A binder that docks against β-strands has to satisfy polar backbone groups while fitting around the side chains that project from them. The site considered here, on a bacterial outer membrane protein assembly factor BamE domain-containing protein, complicates that task by mixing small hydrophobic residues with tyrosine rings and charged arginines.

Target sequence: MIACSRSFEHQPIGEGNVRMLVTAILLVGCAHVGSNFDATSLDWLREGTTKQEIQQKLGTPLRVGSDGGLPTWTYGYYEYRLFGDSNNKDLVLRFASDGTVKSWTFATTFPEEKKKLDPALQP

Starting nanobody (VHH): EVQLVESGGGLVQPGGSLRLSCVGSGRTLEGFYTGWYRQAPGQEPEFLARIDTGGSITYADSVKGRFTISRDLAKSTVYLQMDYLKPEDTAVYYCNAINIDEPDFAWGQGTQVTVSS

The predicted pose of the binder on its target:
Amino acid sequence: MIACSRSFEHQPIGEGNVRMLVTAILLVGCAHVGSNFDATSLDWLREGTTKQEIQQKLGTPLRVGSDGGLPTWTYGYYEYRLFGDSNNKDLVLRFASDGTVKSWTFATTFPEEKKKLDPALQP
Amino acid sequence: EVQLVESGGGLVQPGGSLRLSCVGSGRTLEGFYTGWYRQAPGQEPEFLARIDTGGSITYADSVKGRFTISRDLAKSTVYLQMDYLKPEDTAVYYCNAINIDEPDFAWGQGTQVTVSS
């Protein structure tokens, strides 16, 4: 069963029932599509990586597609929150005719992953 | 933009049944993941059931066999039939709808279910 990441550490504010209601509403708005694949260690992914290796590391793709007649696989993780930012990431793999990886695209809105991809980004 | 409104909540005795409805508007629900969640006070939100875009259904273990999700795309409505209700099913029940391709999503405002003698 897939659940959103729970904890946002906030500054403690010892106010009454109004603060509790806001916190409860934030927790309610969490849903996911896809699996939160590990994007911190994609260094194993290269031209020539096999479909078998990808499935062993990432499991079953969320989508299977085609780009110019060549297969594509998409791994994705999409959060949907009632309050606060909804974050997502996806990895699109494009395969050569021999069934090995030709290229890939990774995109993310998660702040720590964005900073890792482009350290020049200002907070 | 899709909008959702839940209804059908209320007070019921243990062992009873309720049927929740979630009516969508603004867009057809075709192509959306549609599902039900619940939250009791002071607890983490709990996933209950979902219909994927292709019609495949997933249930949480805690409600499998007692709850049944269904939908009627022509009426833009998602249902949750809840049978053999227990006091621990007491919560606010929320529906959601998610489209990742033509991106859009919504949560309903929730409907209270209370299971008590």
């Amino acid at each position: 069963m897939i659940a959103c990441s729970r904890s946002f550490e906030h500054q403690p504010i010892g106010e009454g029932n109004v603060r509790m209601l806001v916190t409860a509403i934030l927790l309610v708005g969490c849903a996911h599509v896809g699996s939160n694949f590990d994007a911190t260690s994609l260094d194993w992914l290269r031209e020539g990586t096999t479909k078998q290796e990808i499935q062993q590391k990432l499991g079953t793709p969320l989508r299977v597609g085609s780009d110019g007649g060549l297969p594509t696989w998409t791994y994705g993780y999409y959060e949907y929150r009632l309050f606060g930012d909804s974050n997502n990431k996806d990895l699109v793999l494009r395969f050569a005719s021999d069934g090995t990886v030709k290229s890939w695209t990774f995109a993310t809105t998660f702040p720590e992953e964005k900073k890792k991809l482009d350290p020049a980004l200002q907070p | 933009e899709v909008q959702l409104v839940e209804s059908g909540g209320g007070l019921v005795q243990p062992g009873g049944s309720l049927r929740l409805s979630c009516v969508g508007s603004g867009r057809t629900l075709e192509g959306f993941y549609t599902g039900w969640y619940r939250q009791a006070p002071g607890q983490e939100p709990e996933f209950l059931a979902r219909i994927d875009t292709g019609g495949s259904i997933t249930y949480a273990d805690s409600v499998k066999g007692r709850f049944t999700i269904s939908r009627d795309l022509a009426k833009s409505t998602v249902y949750l039939q809840m049978d053999y209700l227990k006091p621990e099913d007491t919560a606010v029940y929320y529906c959601n709808a998610i489209n990742i391709d033509e991106p859009d999503f919504a949560w309903g405002q929730g409907t209270q279910v209370t299971v008590s003698s």

All structures and binding outcomes described here are computed, and none is an experimental measurement. Residues are numbered sequentially along each chain, without an antibody numbering scheme. Each variant is made from, and compared with, the working design, meaning the best sequence so far.

## Variant 1: I100W and F105Y

In the binder's CDR3 loop, Ile100 rests against target Val33 and Tyr78, and Phe105 against target Tyr80. Enlarging both makes the modelled interaction much weaker. No reliable binding pose emerges, so crowding is a possible cause, but neither mutation can be singled out.

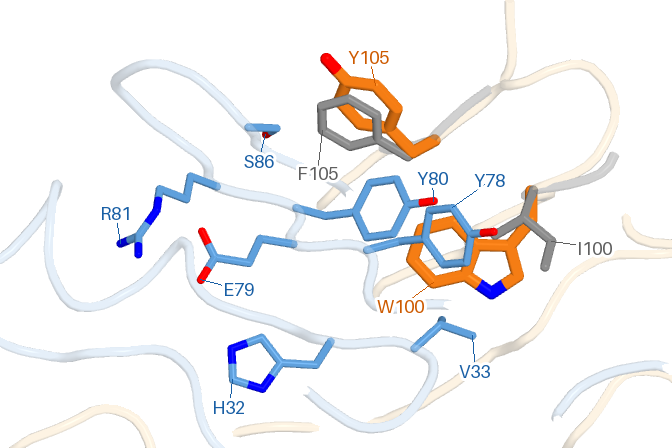
I100W and F105Y are overlaid on the earlier pose near target Val33, Tyr78 and Tyr80, with old side chains gray, new ones orange and target residues blue. Each close-up shows one of several predicted models, with close polar atoms joined by dashes; only those that persist from model to model count as bonds in the text.

## Variant 2: N96W

Asn96 of CDR3 only grazes target Ala31. With tryptophan in its place, the predicted effect is negative. The binder's placement becomes uncertain; perhaps the loop, in its present form, cannot accommodate the large ring.

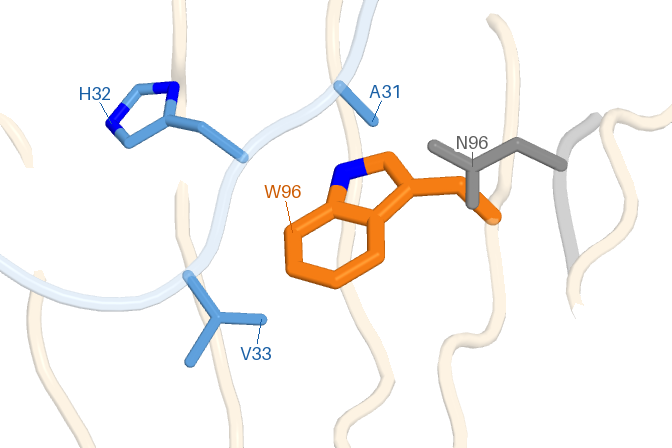
N96W is shown with target Ala31, His32 and Val33.

## Variant 3: Y33R and I100L

Binder Tyr33, in CDR1, shares target Val33 with Ile100, which also reaches target Tyr78. The predicted effect of replacing both is strongly negative. There is no dependable structure to inspect, though a charge beside a hydrophobic valine and altered branching at position 100 could each be costly.

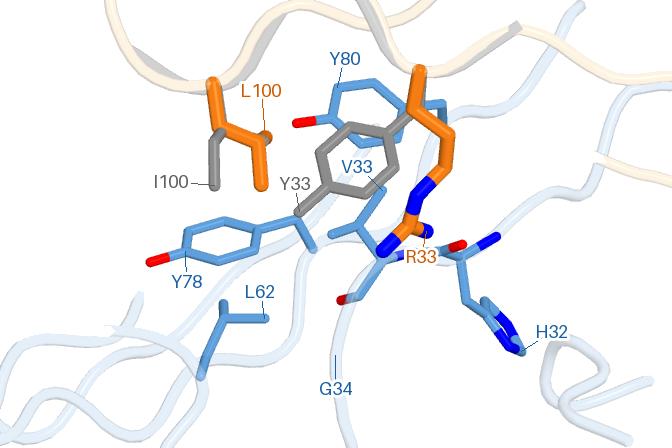
Y33R and I100L are laid onto the earlier pose beside target Val33, Leu62 and Tyr78.

## Variant 4: D101Y

Asp101 in CDR3 forms a salt bridge with target Arg63. When it becomes tyrosine, the modelled interaction gets weaker. No clear pose results, and the likeliest reading is that this version of the loop relies on the charge pair.

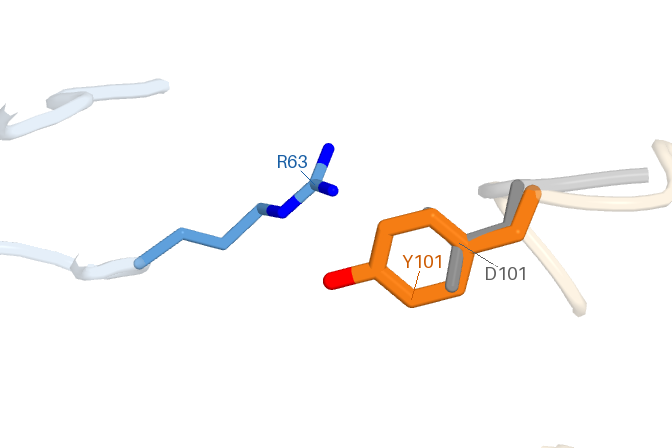
D101Y appears beside target Arg63.

## Variant 5: Y59R

This mutation puts arginine in place of CDR2 Tyr59, which has no consistent contact with the target. Its predicted effect is negative, and the docking is uncertain. The contacts do not explain this result.

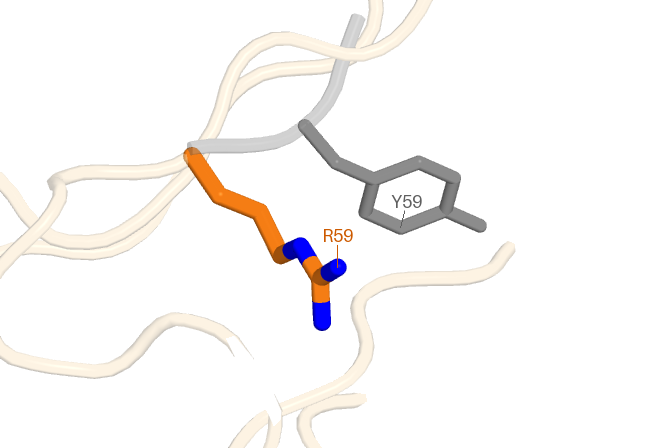
Y59R is shown with no target residue near enough to draw.

## Variant 6: I100T and F105G

The working design is still the starting sequence, with Ile100 on target Val33 and Tyr78, and Phe105 on target Tyr80. Shrinking them to threonine and glycine makes the modelled interaction stronger, and both mutations are carried forward.

Thr100 retains the packing and adds a hydrogen bond to target Arg63, a combination suited to a side chain with both a methyl and a hydroxyl. Gly105 hardly reaches Tyr80, but binder Asp104 gains a backbone hydrogen bond to that residue, and binder Ile98 gains contact with target Ala31 and His32. Removing the phenyl ring may let the loop settle closer, although the two contributions are not separated here.

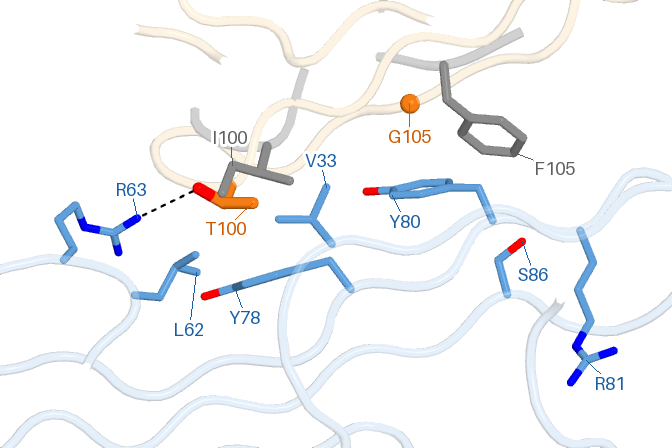
I100T and F105G are shown among target Val33, Arg63, Tyr78 and Tyr80.

## Variant 7: I98A

Ile98 of CDR3 now nestles among target Ala31, His32, Val33 and Tyr80. Trimming it to alanine has a large negative predicted effect. The binder finds no convincing position, probably because a lone methyl cannot fill the space between these residues.

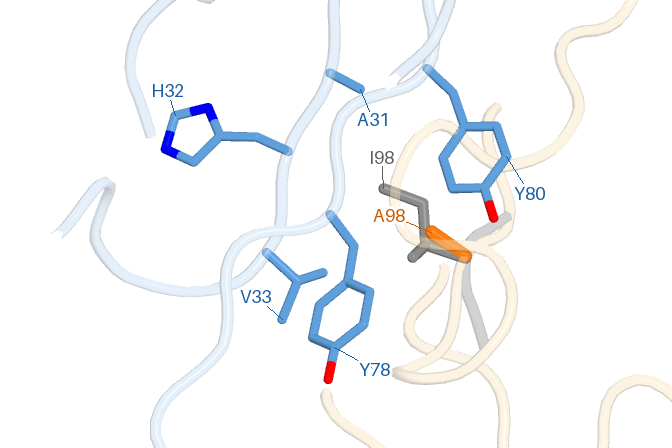
I98A is superimposed on the earlier pose with target Ala31, His32, Val33 and Tyr80.

## Variant 8: R50Y

Arg50 in CDR2 lies against target Met1 and hydrogen-bonds to the backbone of target His32. With tyrosine here, the modelled interaction weakens.

Tyr50 merely brushes target Arg19 in a shifted pose. Binder Gln39 and Pro103 pick up target Phe83 and Val33, respectively, but binder Tyr33 and Tyr37 lose their packing on target Val33 and Ala31, and Thr100 loses its hydrogen bond. The arginine's bond to the strand backbone therefore seems to help align the interface.

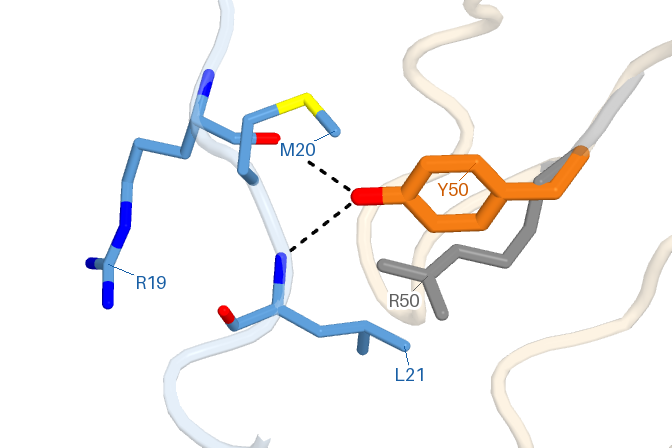
R50Y is shown near target Arg19, Met20 and Leu21, with the old binder laid onto the new pose.

## Variant 9: Y33W, N99L and T100I

Binder Tyr33 touches target Val33, Asn99 in CDR3 skims target Tyr80, and Thr100 contacts target Val33, Tyr78 and Arg63. Making all three more hydrophobic leaves the modelled interaction far weaker, with no trustworthy pose. Isoleucine cannot supply threonine's hydrogen bond, which may account for part of the loss.

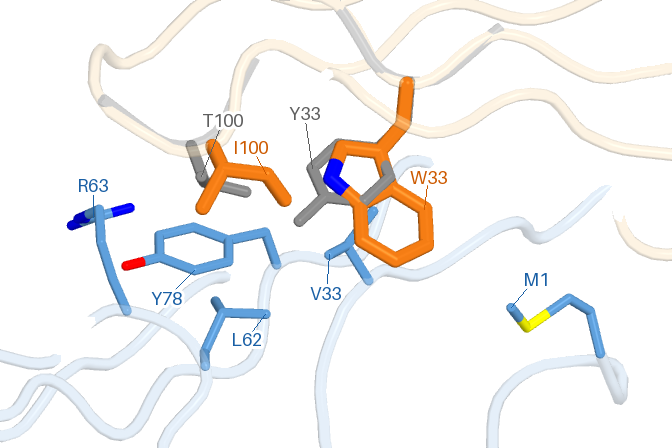
T100I and Y33W are overlaid on the earlier pose near target Val33, Arg63 and Tyr78.

## Variant 10: T100L

Only Thr100 changes here, the binder residue that joins packing on target Val33 and Tyr78 to a hydrogen bond with Arg63. The predicted effect of leucine is negative.

Leu100 scarcely meets Val33 as the binder moves. Binder Pro103 gains contact with that valine, but Tyr33 and Tyr37 lose their packing and Arg50 its bond to the target backbone. Threonine is thus preferred to leucine, plausibly for its compact shape as well as its hydroxyl.

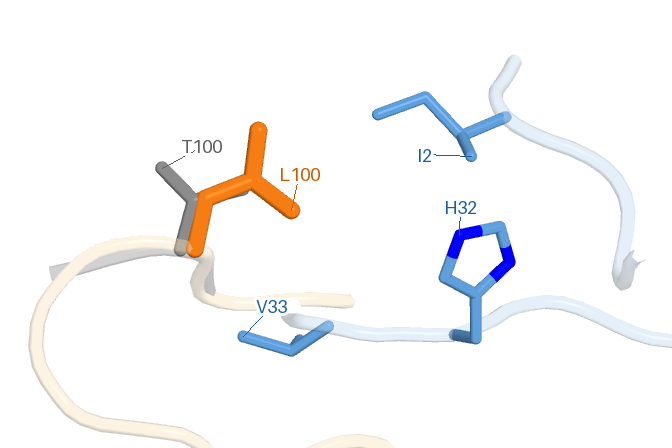
T100L appears with target Ile2, His32 and Val33, the old binder being placed on the new pose.

## Variant 11: G54F, T100A and G105F

Gly54 in CDR2 has no regular target partner, Gly105 lies at the fringe of target Tyr80, and Thr100 bonds to target Arg63. Together, the three mutations have a strongly negative predicted effect. Without a reliable pose, the lost hydroxyl and the two added rings all remain possible causes.

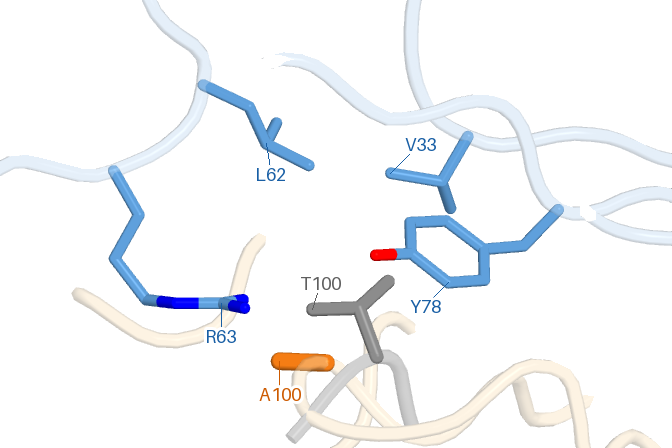
T100A is set onto the earlier pose among target Val33, Leu62, Arg63 and Tyr78.

## Variant 12: Y33K and R50S

Binder Tyr33 covers target Val33, while Arg50 engages target Met1 and the His32 backbone. The modelled interaction becomes much weaker with lysine and serine, and the binding geometry is unresolved. Serine is probably too short to reach the strand, and lysine may be a poor substitute for an aromatic face.

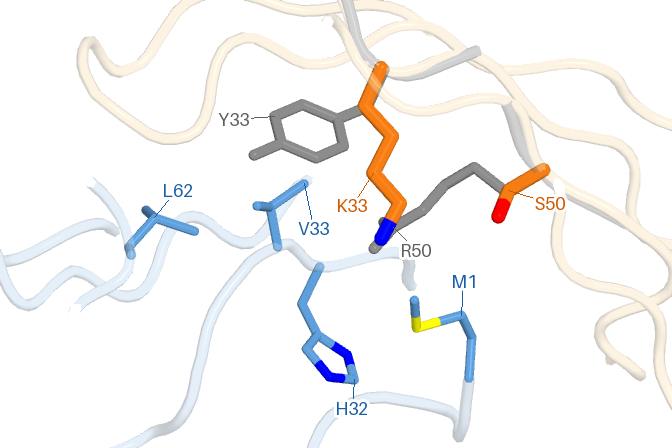
R50S and Y33K are overlaid on the earlier pose with target Met1, His32 and Val33.

## Variant 13: Y33F, T100L and G105F

These mutations remove hydroxyls from binder Tyr33 and Thr100, both neighbours of target Val33, and restore the ring at position 105 near target Tyr80. A large negative effect is predicted, and no credible pose is found. T100L is already unfavorable alone, so the steeper decline suggests a further cost from one or both phenylalanines.

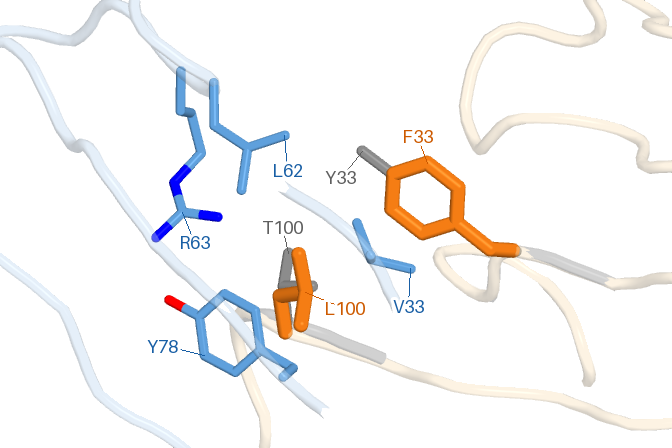
T100L and Y33F are laid onto the earlier pose beside target Val33, Arg63 and Tyr78.

## Variant 14: N96D, T100S and D101R

In the working design, Asn96 sits against target Ala31, and both Thr100 and Asp101 make polar contacts with target Arg63. Changing all three weakens the modelled interaction sharply. The pose is uncertain, but repulsion between the new arginine and Arg63 is a plausible contributor, as is a carboxylate beside nonpolar Ala31.

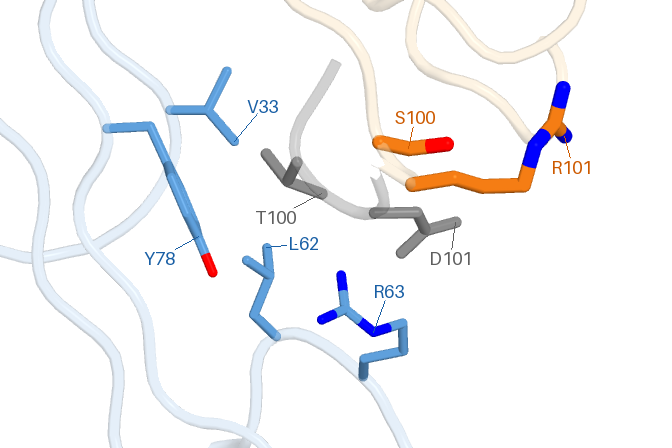
T100S and D101R are superimposed on the earlier pose near target Val33, Arg63 and Tyr78.

## Variant 15: I98L

Binder Ile98, in contact with target Ala31, His32, Val33 and Tyr80, is exchanged for its isomer leucine. The predicted effect is strongly negative, leaving no well-defined complex. Taken with I98A, this suggests that the position needs isoleucine's β-branched shape as well as its hydrophobic volume.

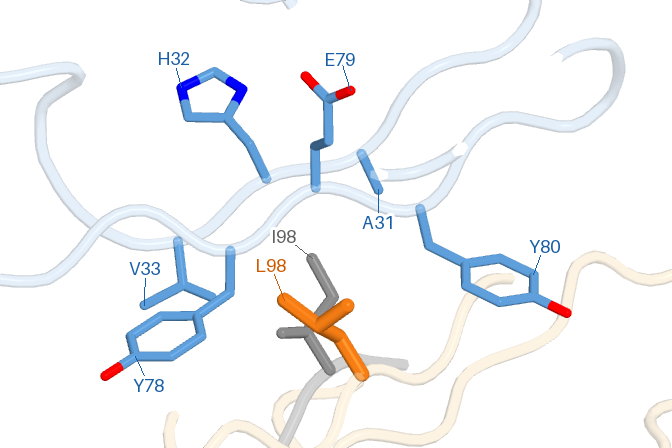
I98L is shown among target Ala31, His32, Val33 and Tyr80.

## Variant 16: Y33W and T100V

Binder Tyr33 and Thr100 both lean on target Val33, with the threonine also bonded to target Arg63. Tryptophan and valine at these positions give a weaker modelled interaction.

In the displaced pose, Trp33 has no lasting contact and Val100 only grazes Val33. Binder Tyr37 moves from target Ala31 to Leu26, and the Arg50 hydrogen bond and Asp101 salt bridge disappear. Valine resembles threonine in shape, which hints that the hydroxyl matters, though the tryptophan could also be responsible.

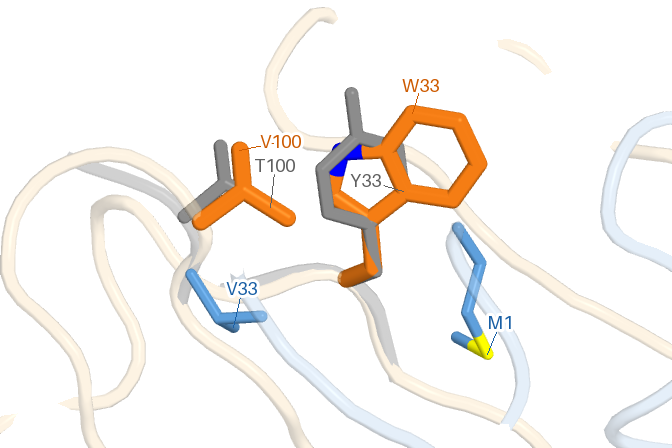
T100V and Y33W appear with target Met1 and Val33, with the old binder overlaid on the new pose.

## Variant 17: R50F and T100S

Binder Arg50 and Thr100 hydrogen-bond to the target's His32 backbone and Arg63, respectively. For this pair of replacements, the predicted effect is negative.

Phe50 finds no steady partner, and Ser100 makes only glancing contact with target Val33. The binder's framework slides onto target Leu26 and Phe83, while packing on Val33 and Ala31 and the Asp101 salt bridge are lost. As with R50Y, new hydrophobic contacts apparently fail to repay the loss of the original alignment.

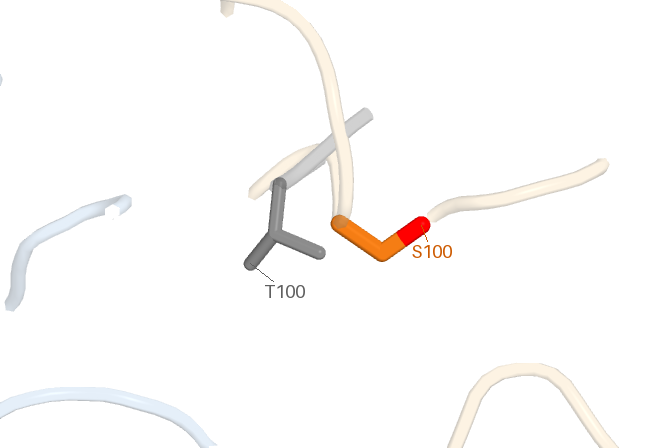
T100S is shown with the old binder laid onto the new pose and no target residue close enough to draw.

## Variant 18: N96W, P103V and D104E

The working design remains variant 6, whose CDR3 has Asn96 against target Ala31, Pro103 just touching target Tyr80, and Asp104 making a backbone hydrogen bond to that tyrosine. With the three mutations, the modelled interaction gets stronger, and this becomes the working design.

Val103 lies against target Tyr78 and Asn88 and adds a backbone hydrogen bond to Tyr80. Trp96 and Glu104 preserve their predecessors' contacts. In the framework, Trp107 gains packing on Tyr80, while Tyr37 leaves Ala31. Replacing proline frees a backbone NH and may help the loop lie along the target strand, but no variant isolates this mutation. N96W was unfavorable in variant 2, so it is either better accommodated here or outweighed.

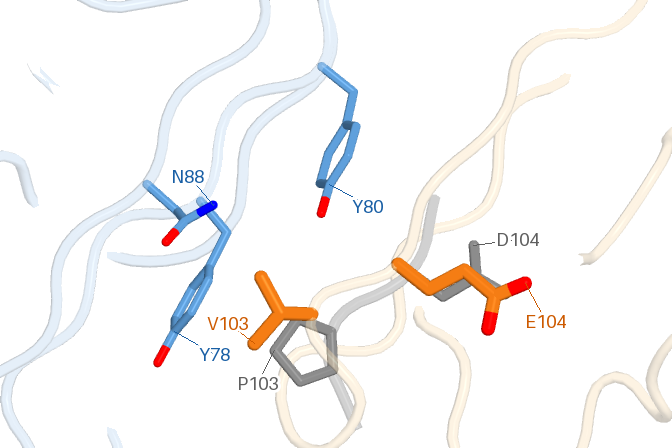
P103V and D104E are shown with target Tyr78, Tyr80 and Asn88.

## Variant 19: D101Y

Binder Asp101, still paired by charge with target Arg63, is again replaced by tyrosine. This time the predicted effect is positive, and the mutation is kept.

Tyr101 rests against Arg63, whose flat guanidinium group and aliphatic stem are both suitable partners for an aromatic ring. The contrast with variant 4 suggests that the remodelled loop, held by additional hydrogen bonds, can afford to trade the salt bridge for packing.

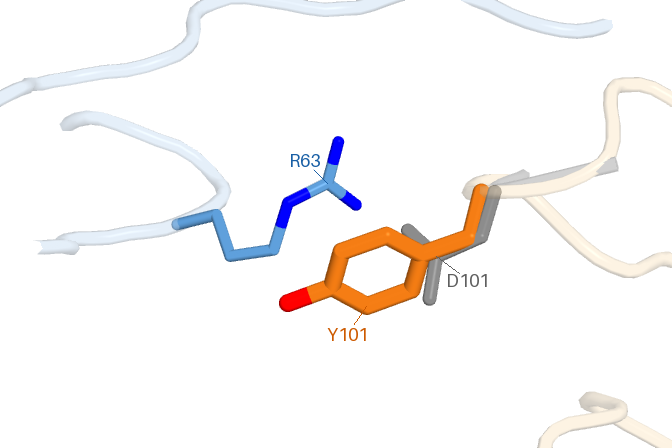
D101Y is drawn next to target Arg63.

## The final design

Variant 19 is the best overall, carrying N96W, I100T, D101Y, P103V, D104E and F105G, all in CDR3. Its modelled interaction is much stronger than that of the starting nanobody, although confidence in the predicted interface is only moderate.

Final sequence: EVQLVESGGGLVQPGGSLRLSCVGSGRTLEGFYTGWYRQAPGQEPEFLARIDTGGSITYADSVKGRFTISRDLAKSTVYLQMDYLKPEDTAVYYCWAINTYEVEGAWGQGTQVTVSS

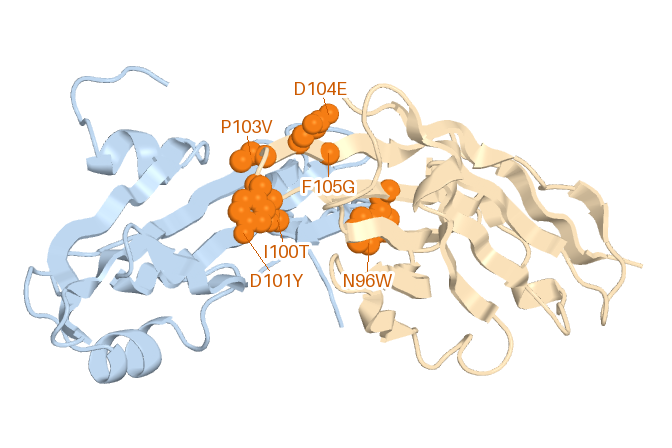
The final complex has the target in pale blue and the binder in pale orange, with side chains that differ from the start as orange spheres.

## What the predictions favor

The predictions favor a CDR3 that combines close packing with hydrogen bonds to the target's strands. The clearest preferences are for isoleucine at binder position 98, between target Ala31, Val33 and Tyr80, and for small, polar threonine at 100, beside target Arg63. Trp96, Val103, Glu104 and Gly105 are supported only as parts of combinations, and tyrosine at 101 is favored only in the remodelled loop.

Outside CDR3, the models favor long, hydrogen-bonding Arg50 for reaching the target's His32 backbone. Binder Tyr33 covers target Val33, and every variant replacing it fares worse, though always with other mutations present. Framework Tyr37, Glu44, Pro45, Tyr94 and especially Trp107 complete the interface, but none is tested by mutation.

The changes to avoid, according to these predictions, are shrinking or rebranching Ile98, putting a bulky hydrophobic residue at 100 or an aromatic one at 50, and giving up the salt bridge at 101 before the rest of the loop has other support.